Substitutions in an antibody Fv modelled against a GIY-YIG domain-containing protein

An arginine at the end of a helix marked the site on the target, a GIY-YIG domain-containing protein from the Terrabacteria group. The helix leading up to it presented valine and leucines among acidic residues. Every structure and binding effect described here was computed, not measured.

Target: MNDQVRRKELRAQYKQTHPEAGVYRIINHENSKVLLSSSPNLASVRNRLAFAKSTNSPGALDQRLRDDIRRFGIDAFSLEILEVLETKPEMTPAEIRDDLAVLEELWRERQDPLLLY

Starting Fv: VH: DVQLQESGPSLVKPSQTLSLTCSVTGDSITSGFISWIRKFPGNRLEYMGYVFYREIHFYNPSLKSRISITRDTSKNQYYLDLNSVTTEDTATYYCANRNLDYWGQGTLVTVSA VL: DIVLTQSPATLSVTPGNSVSLSCRASQSVEKILHWYQQKSHESPRLLIKYASTLMSGIPSRFSGSGSGTDFTLSINSVETEDFGMYFCQQALSLLRTFGGGTKLEIK

A model of the two together, with the target as the first chain:
């Protein structure tokens, strides 16, 4: 087995075992306001929102949403993934966070600023 | 004060690689972010992708296996490479900034045998 | 991909008259819809951002409206320098897409 085949197998295993990083929005459907953010683990964001909905307990969610969750209820909110950051096994967590911050800023300019949390 | 200028060959043969350069002067508006857009005969515009910061990029999925967008920060130049071209890649190619409010003049590339 | 459909494809108008150009999206783009003008042998020029925000230096006879899937660019009292191509463009999705354009020409 040559090194190219082995490297392909390692990259495939890496993708299967590592969560996707990216930029996302949490949308309040009652007033169209959005929270724009990024995460090195989009699955974790998904799970936190699902947990908050199943338990009616928003404590793990961003504080900027708290008042409107209380006012409109957690079921008014949904998650939208805007862009997945391509990561490689050699990237450090700091590099991933730096790239996410850059992508988040690019996406902020594509949002209606009057509707951002 | 900011100028973007595309350069490269005006004629490319099928199956070859189309390679273009975007040269940027007055760099504060681009901040290292360049998009490539092309306009086909018949006036259809297509966003091709971007490059920004280190190696962050995005490619139109319709072009994904054929396109590469890169940069040389020392020269303030940005590159488009499109592999395995066909006559359907005949278009005017533009580079533009992040918000698509500053565009180069465009360069017509004809793909012909 | 979000498809933007512009109509009509060609619009003939006598200077001084008013026109409306339509852009329809295959799914909601909220208000993240922009309008460009392109005259012959020129690069596209951004006229309107976010459906209705007029860019600095663009004459007030241009206006935009709409949200979701239906958008309109209006030109009140068309002038001779207004003839050319008009494109809508959405930036809600990662892949930006453009409409097929409307050609505004002298009647």
């Amino acid at each position: 087995m040559n090194d190219q085949v082995r490297r392909k197998e390692l990259r495939a295993q890496y993708k299967q075992t590592h969560p996707e990083a990216g930029v996302y929005r949490i949308i309040n459907h009652e007033n169209s306001k959005v929270l724009l953010s990024s995460s090195p683990n989009l699955a974790s964001v998904r799970n936190r929102l699902a947990f908050a909905k199943s338990t009616n307990s928003p404590g793990a969610l961003d504080q900027r949403l708290r008042d409107d969750i209380r006012r409109f209820g957690i079921d008014a909110f949904s998650l939208e993934i805007l862009e997945v950051l391509e990561t490689k096994p050699e990237m450090t967590p700091a590099e991933i966070r730096d790239d996410l911050a850059v992508l988040e800023e690019l996406w902020r300019e594509r949002q209606d600023p009057l509707l951002l949390y | 004060d900011v100028q973007l200028q595309e350069s490269g060959p005006s004629l490319v043969k099928p199956s070859q690689t189309l390679s273009l350069t975007c040269s940027v002067t007055g760099d504060s508006i681009t901040s290292g972010f360049i998009s490539w857009i092309r306009k086909f005969p018949g006036n259809r515009l297509e966003y091709m992708g971007y490059v920004f910061y280190r190696e962050i990029h995005f490619y139109n999925p319709s072009l994904k296996s054929r396109i590469s967008i890169t940069r040389d920060t020392s020269k303030n130049q940005y590159y488009l490479d499109l592999n395995s071209v066909t006559t359907e890649d005949t278009a005017t190619y533009y580079c533009a900034n992040r918000n698509l409010d500053y565009w180069g003049q465009g360069t017509l590339v004809t793909v012909s045998a | 991909d979000i498809v933007l459909t512009q109509s009509p494809a060609t619009l003939s108008v006598t200077p001084g008259n008013s026109v409306s150009l339509s852009c329809r999206a295959s799914q909601s783009v909220e208000k993240i819809l922009h309008w460009y003008q392109q005259k012959s042998h020129e690069s596209p020029r951004l006229l309107i951002k976010y459906a209705s925000t007029l860019m600095s230096g663009i004459p007030s006879r241009f206006s935009g409206s709409g949200s979701g899937t239906d958008f309109t660019l209006s030109i009140n009292s068309v002038e001779t320098e207004d003839f050319g191509m008009y494109f809508c463009q959405q930036a809600l999705s990662l892949l930006r897409t453009f409409g097929g354009g409307t050609k505004l020409e002298i009647k």

Binder residues carry H: (heavy) or L: (light) and are numbered sequentially along each chain; target residues have no prefix. Initially, the heavy chain covered Val102, Leu103 and Leu106, with salt bridges to Lys88, Asp99 and Glu109, while CDR-L3 made backbone hydrogen bonds with the arginine, Arg110.

Variant 1. H:R98I/H:N99P was predicted to make binding far weaker than that of the starting design. In CDR-H3, H:Arg98 had rested against Leu106 and formed a salt bridge with Glu109, which H:Asn99 only grazed. The variant could not be placed reliably on the target. Either the lost charge or proline's constraint on the loop could have been responsible.

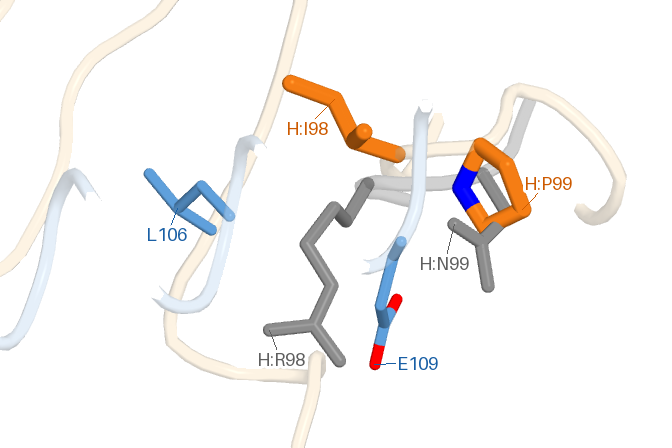
H:R98I/H:N99P overlaid on the earlier pose near Leu106 and Glu109, with old side chains gray, new ones orange and target residues blue. In every panel, a dashed line is a polar contact in that particular model; some don't hold up in repeat predictions, and the text doesn't count them.

Variant 2. H:F52Y/H:N99P yielded a tighter predicted binder, which became the current lead. In CDR-H2, H:Tyr52 kept phenylalanine's contact with Val102 but not Leu106; H:Pro99, like asparagine, hardly reached Glu109. The pose shifted: H:Tyr50 exchanged its Glu83 hydrogen bond for packing against Leu106, L:Lys31 met Asp112, and L:Tyr50 met Pro113, while H:Tyr53 left Val102 and L:Glu30 left Arg25. The gain may have reflected this overall reseating.

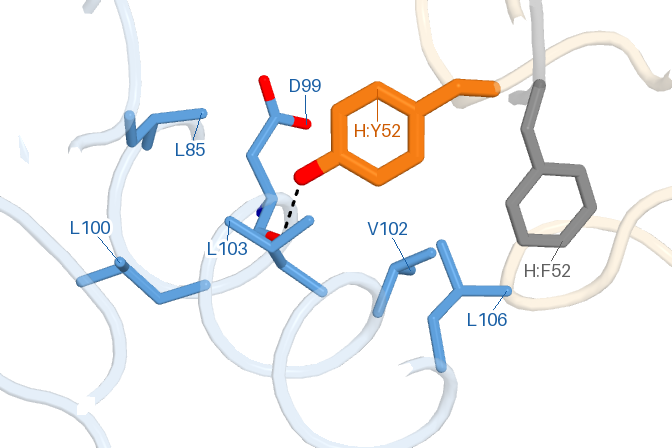
H:F52Y with target residues including Val102, Leu103 and Leu106.

Variant 3. For L:L92H/L:S93R, binding was expected to be much weaker than the current lead's. In CDR-L3, L:Leu92 had made a backbone hydrogen bond with Arg110, and L:Ser93 had lain just within its reach. No dependable pose emerged. Placing another positive charge beside Arg110 may have been unfavorable, although the histidine could also have contributed.

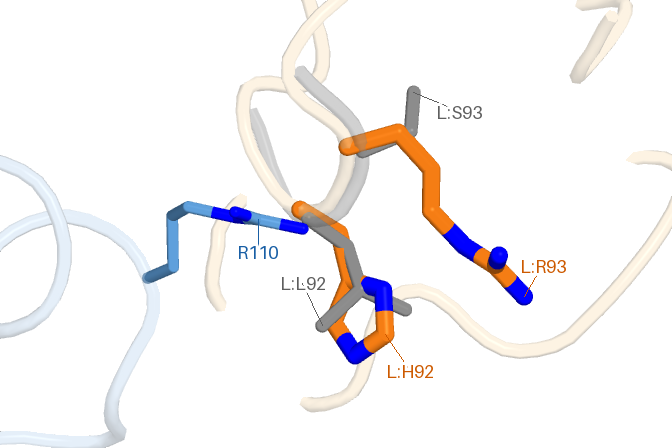
L:L92H/L:S93R superimposed on the earlier pose beside Arg110.

Variant 4. The predicted binding outlook for H:F33M was neutral, and the lead was retained. In CDR-H1, H:Phe33 had contacted Val102 and Leu106, whereas methionine reached only Leu106. A flexible hydrophobic side chain apparently served about as well as the ring.

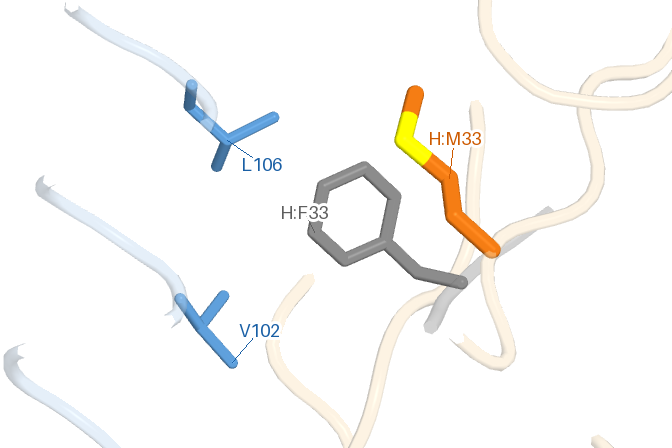
H:F33M beside Val102 and Leu106.

Variant 5. H:R54H gave a binder predicted to grip the target far less firmly than the current lead. H:Arg54 in CDR-H2 had lain against Glu95 and paired with Asp99; with histidine, the pose became uncertain. Shorter and mostly uncharged, histidine probably could not maintain the salt bridge to this acidic patch.

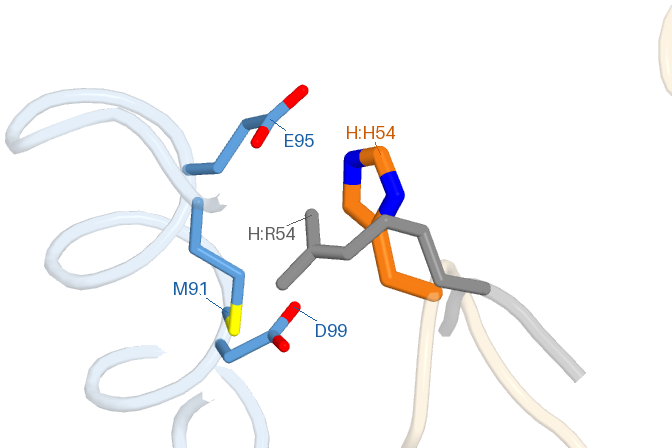
H:R54H with Met91, Glu95 and Asp99.

Variant 6. The reversion H:Y52F was predicted to weaken binding greatly. H:Tyr52 had contacted Val102, and removing its hydroxyl left no reliable pose, a result that contact alone did not explain. This variant amounted to the starting design plus H:N99P, so proline by itself had not produced the gain in variant 2.

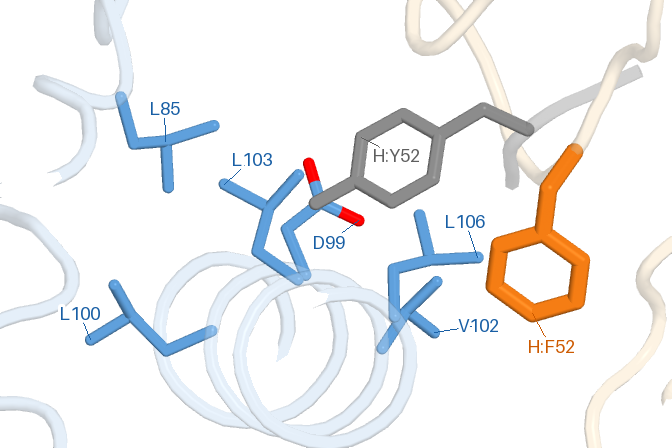
H:Y52F with target residues including Asp99, Val102 and Leu106.

Variant 7. H:Y53H/L:Y50V, applied to the lead, yielded a much looser binder in the prediction. H:Tyr53 in CDR-H2 had only skimmed Asp98 and Asp99, whereas L:Tyr50 in CDR-L2 had hydrogen-bonded to the Glu109 backbone and leaned on Pro113. The new complex was unresolved. Valine lacks both ring and hydroxyl, making it the likelier, though unproven, cause.

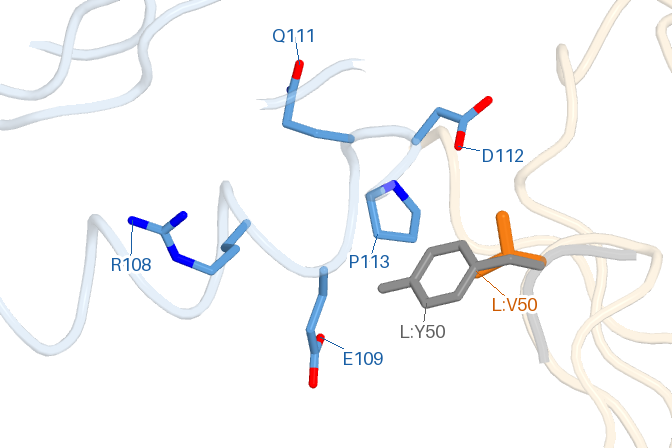
L:Y50V overlaid on the earlier pose near Glu109, Asp112 and Pro113.

Variant 8. For H:P99N/L:Y50G, expected binding fell far below the current lead's. H:Pro99 had made only marginal contact with Glu109, but glycine removed the entire side chain that had spanned Glu109 and Pro113. No trustworthy pose remained, and added flexibility in both loops may have compounded the loss.

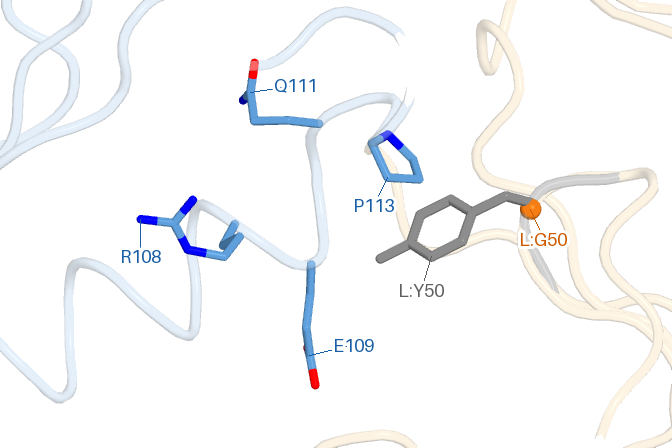
L:Y50G superimposed on the earlier pose near Glu109, Gln111 and Pro113.

Variant 9. The computed outlook for H:P99E/L:Y50T was strongly negative, with no settled binding geometry. Threonine retained a hydroxyl but was probably too short to reproduce tyrosine's bond to the Glu109 backbone. Glutamate in place of H:Pro99 may also have been repelled by Glu109.

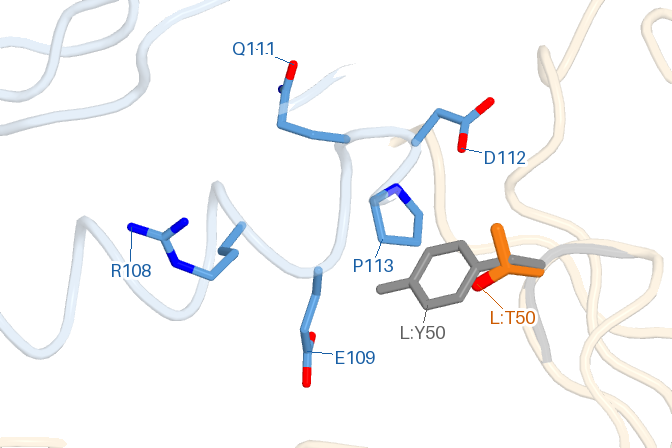
L:Y50T laid onto the earlier pose near Glu109, Asp112 and Pro113.

Variant 10. H:R98W/L:Y50W gave a binder modelled to hold the target less firmly than the current lead. H:Trp98 contacted Leu106 and Arg110 and hydrogen-bonded to Glu109 and the Leu106 backbone, but arginine's Glu109 salt bridge was gone. L:Trp50 covered Gln111 through Pro113, bonding to the backbone of Gln111 instead of Glu109. The pose shifted, restoring the L:Glu30 bridge to Arg25 and separating L:Lys31 from Asp112. The new contacts apparently did not compensate for those displaced.

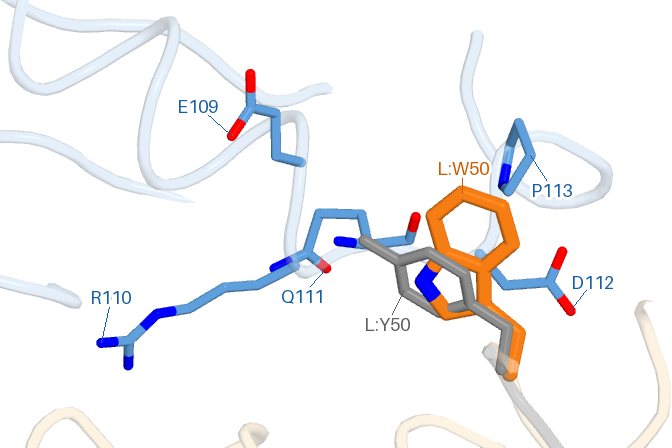
L:Y50W near Glu109 through Pro113, with the old binder laid onto the new pose.

Variant 11. H:E55R/L:A91G was predicted to strengthen binding and was carried forward. H:Glu55 in CDR-H2 had lacked a stable partner in the lead, whereas arginine formed a salt bridge with Asp99. In CDR-L3, L:Gly91 only brushed Arg110, as alanine had. The charge reversal beside an acidic patch was the more plausible source of the gain, although it was not tested alone.

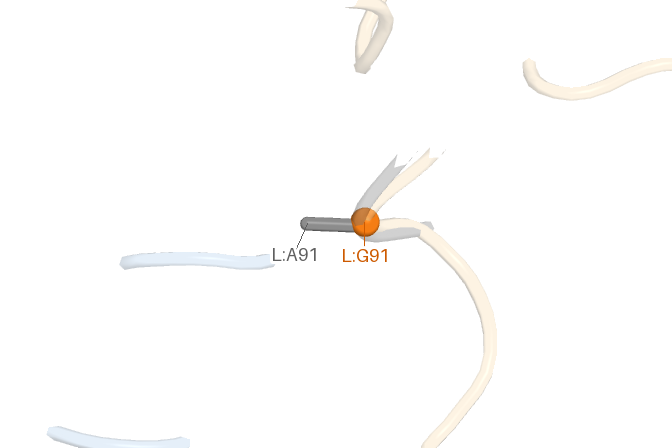
L:A91G, with no target residue close enough to be drawn.

Variant 12. L:Y50W/L:L94D yielded a far looser predicted binder than the new lead. Tryptophan stayed against Pro113 but lost the hydrogen bond to the Glu109 backbone. In CDR-L3, L:Asp94 replaced leucine's glancing contact with Arg110 by a salt bridge, and elsewhere H:Arg55 reached Met91. The missing hydrogen bond, or the cost of stripping water from aspartate, may have outweighed these additions.

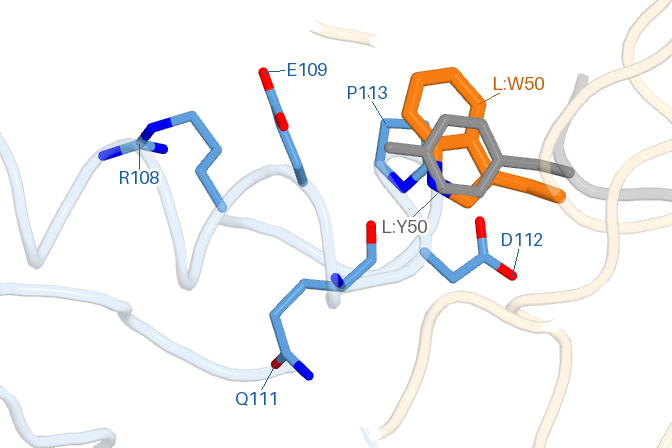
L:Y50W with target residues including Glu109 and Pro113.

Variant 13. For H:Y52F in this background, binding was expected to be on par with the current lead's, and tyrosine was kept. Both rings rested on Val102. The contrast with variant 6 suggested that the hydroxyl had become dispensable, perhaps because H:Arg55 now helped anchor the same loop.

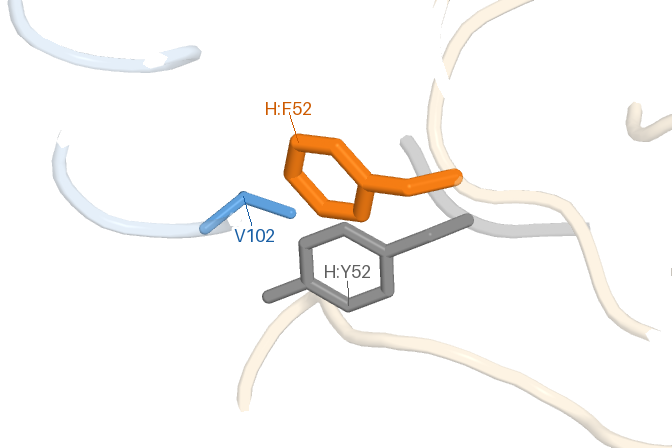
H:Y52F beside Val102.

Variant 14. The predicted outlook for H:R98I was positive, and this variant became the lead. Isoleucine gave up salt bridges to Glu105 and Glu109 but still lay against Glu109, while H:Phe33 gained contact with Val102 and H:Arg55 with Met91. A compact hydrophobic residue may have let the heavy chain settle more snugly. The loss in variant 1 thus probably depended on its background, which paired H:Phe52 with H:Pro99 and lacked H:Arg55, as in variant 6.

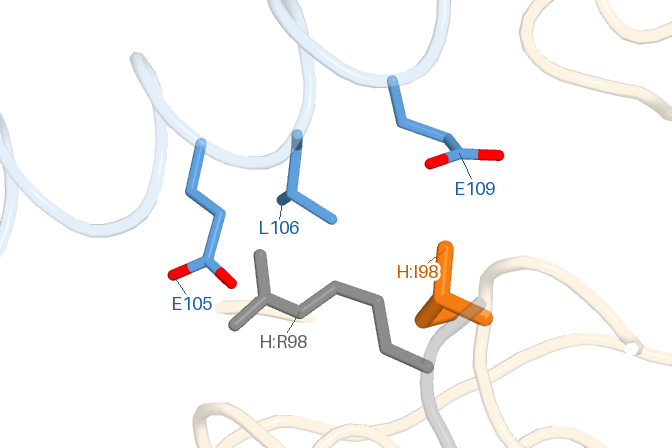
H:R98I with Glu105, Leu106 and Glu109.

Variant 15. L:L92F gave a binder predicted to grip about as firmly as the current lead, and it was not adopted. Phenylalanine preserved leucine's backbone hydrogen bond with Arg110, consistent with an interaction that could accommodate either hydrophobic side chain.

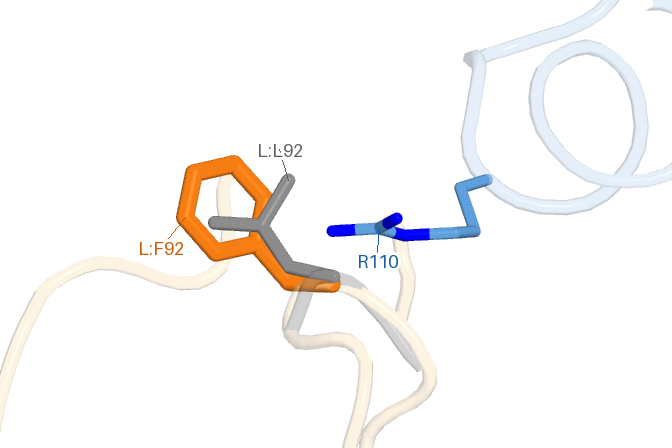
L:L92F beside Arg110.

Variant 16. H:Y50E/L:Y50V was predicted to make binding weaker. In CDR-H2, H:Tyr50 had covered Leu106, whereas glutamate merely approached Arg110. L:Val50 kept contact with Asp112 but lost Pro113 and the Glu109 hydrogen bond. Backbone bonding to Arg110 moved from L:Leu92 to L:Gly91 and L:Ser93, and L:Glu30 paired with Arg25, apparently without making up for the two tyrosines.

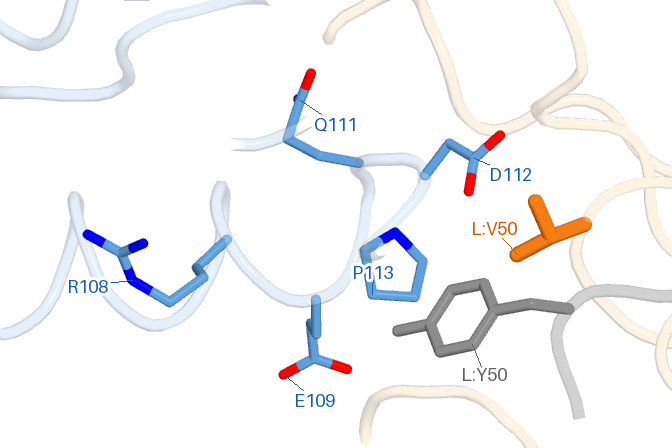
L:Y50V with target residues including Glu109, Asp112 and Pro113.

Variant 17. H:I34W/H:P99F yielded a much looser binder in the model, with no credible placement on the target. H:Ile34 in CDR-H1 had made no persistent target contact, while H:Pro99 by now sat against Glu109. The bulky replacements may have disturbed the antibody's own packing or the shape of CDR-H3.

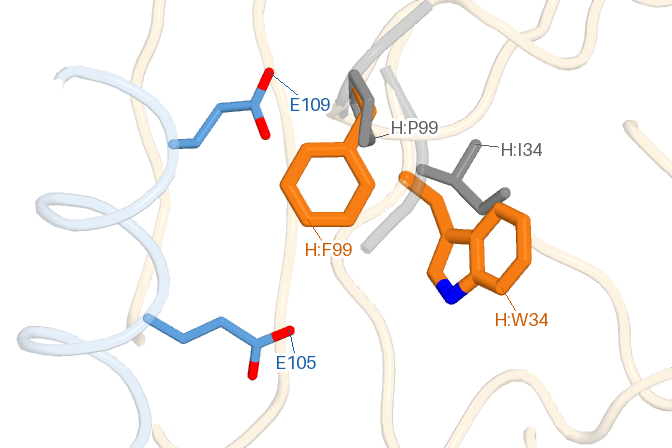
H:I34W/H:P99F overlaid on the earlier pose near Glu105 and Glu109.

Variant 18. For H:F33L/H:Y53S, binding was expected to be stronger than the current lead's, and both substitutions were kept. H:Leu33 contacted Val102 and Leu106 just as phenylalanine had, and neither H:Tyr53 nor H:Ser53 engaged the target consistently. The contacts did not explain the gain or show which substitution supplied it.

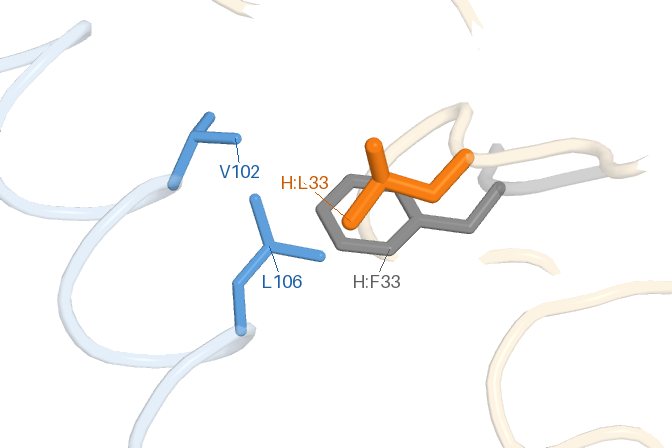
H:F33L beside Val102 and Leu106.

Variant 18 was the best design overall, with a confidently modelled interface and far stronger predicted binding than the start. It carried H:F33L/H:F52Y/H:Y53S/H:E55R/H:R98I/H:N99P/L:A91G.

Final Fv: VH: DVQLQESGPSLVKPSQTLSLTCSVTGDSITSGLISWIRKFPGNRLEYMGYVYSRRIHFYNPSLKSRISITRDTSKNQYYLDLNSVTTEDTATYYCANIPLDYWGQGTLVTVSA VL: DIVLTQSPATLSVTPGNSVSLSCRASQSVEKILHWYQQKSHESPRLLIKYASTLMSGIPSRFSGSGSGTDFTLSINSVETEDFGMYFCQQGLSLLRTFGGGTKLEIK

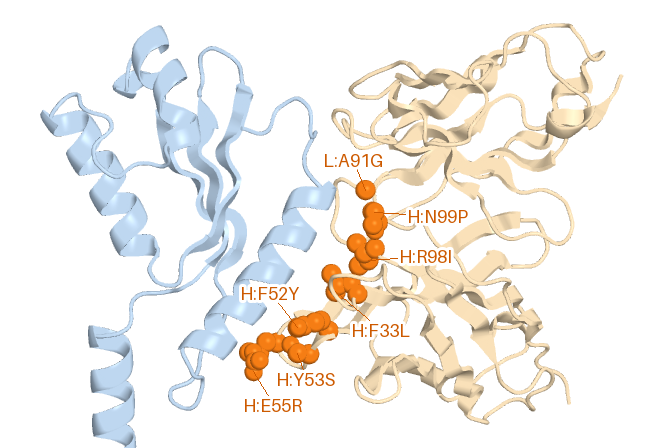
The final complex, with the target pale blue, the binder pale orange and side chains that differ from the start as orange spheres.

Overall, the predictions favored hydrophobic cover for Val102, Leu103 and Leu106, supplied by aliphatic H:Leu33 and H:Ile56 and aromatic H:Tyr50 and H:Tyr52. They also favored long, positive CDR-H2 side chains near Asp99, whose final salt-bridge partner was H:Arg55. Beside Glu109, compact H:Ile98 was preferred to arginine in the later background, with H:Pro99 alongside and L:Arg96 supplying the salt bridge. At the helix end, L:Tyr50 joined the Glu109 backbone to Pro113, L:Ile32 and L:Leu94 lay against Arg110, and the backbone bond from position L:92 tolerated leucine or phenylalanine.

The predictions disfavored histidine at H:54 and every variant that replaced L:Tyr50, although that residue was never changed alone. Paired substitutions likewise argued against new charges at L:93, L:94, H:50 or H:99, and against bulky rings at H:34, H:98 or H:99. Extra salt bridges did not guarantee better predicted binding, and a substitution's effect could change with the rest of the binder.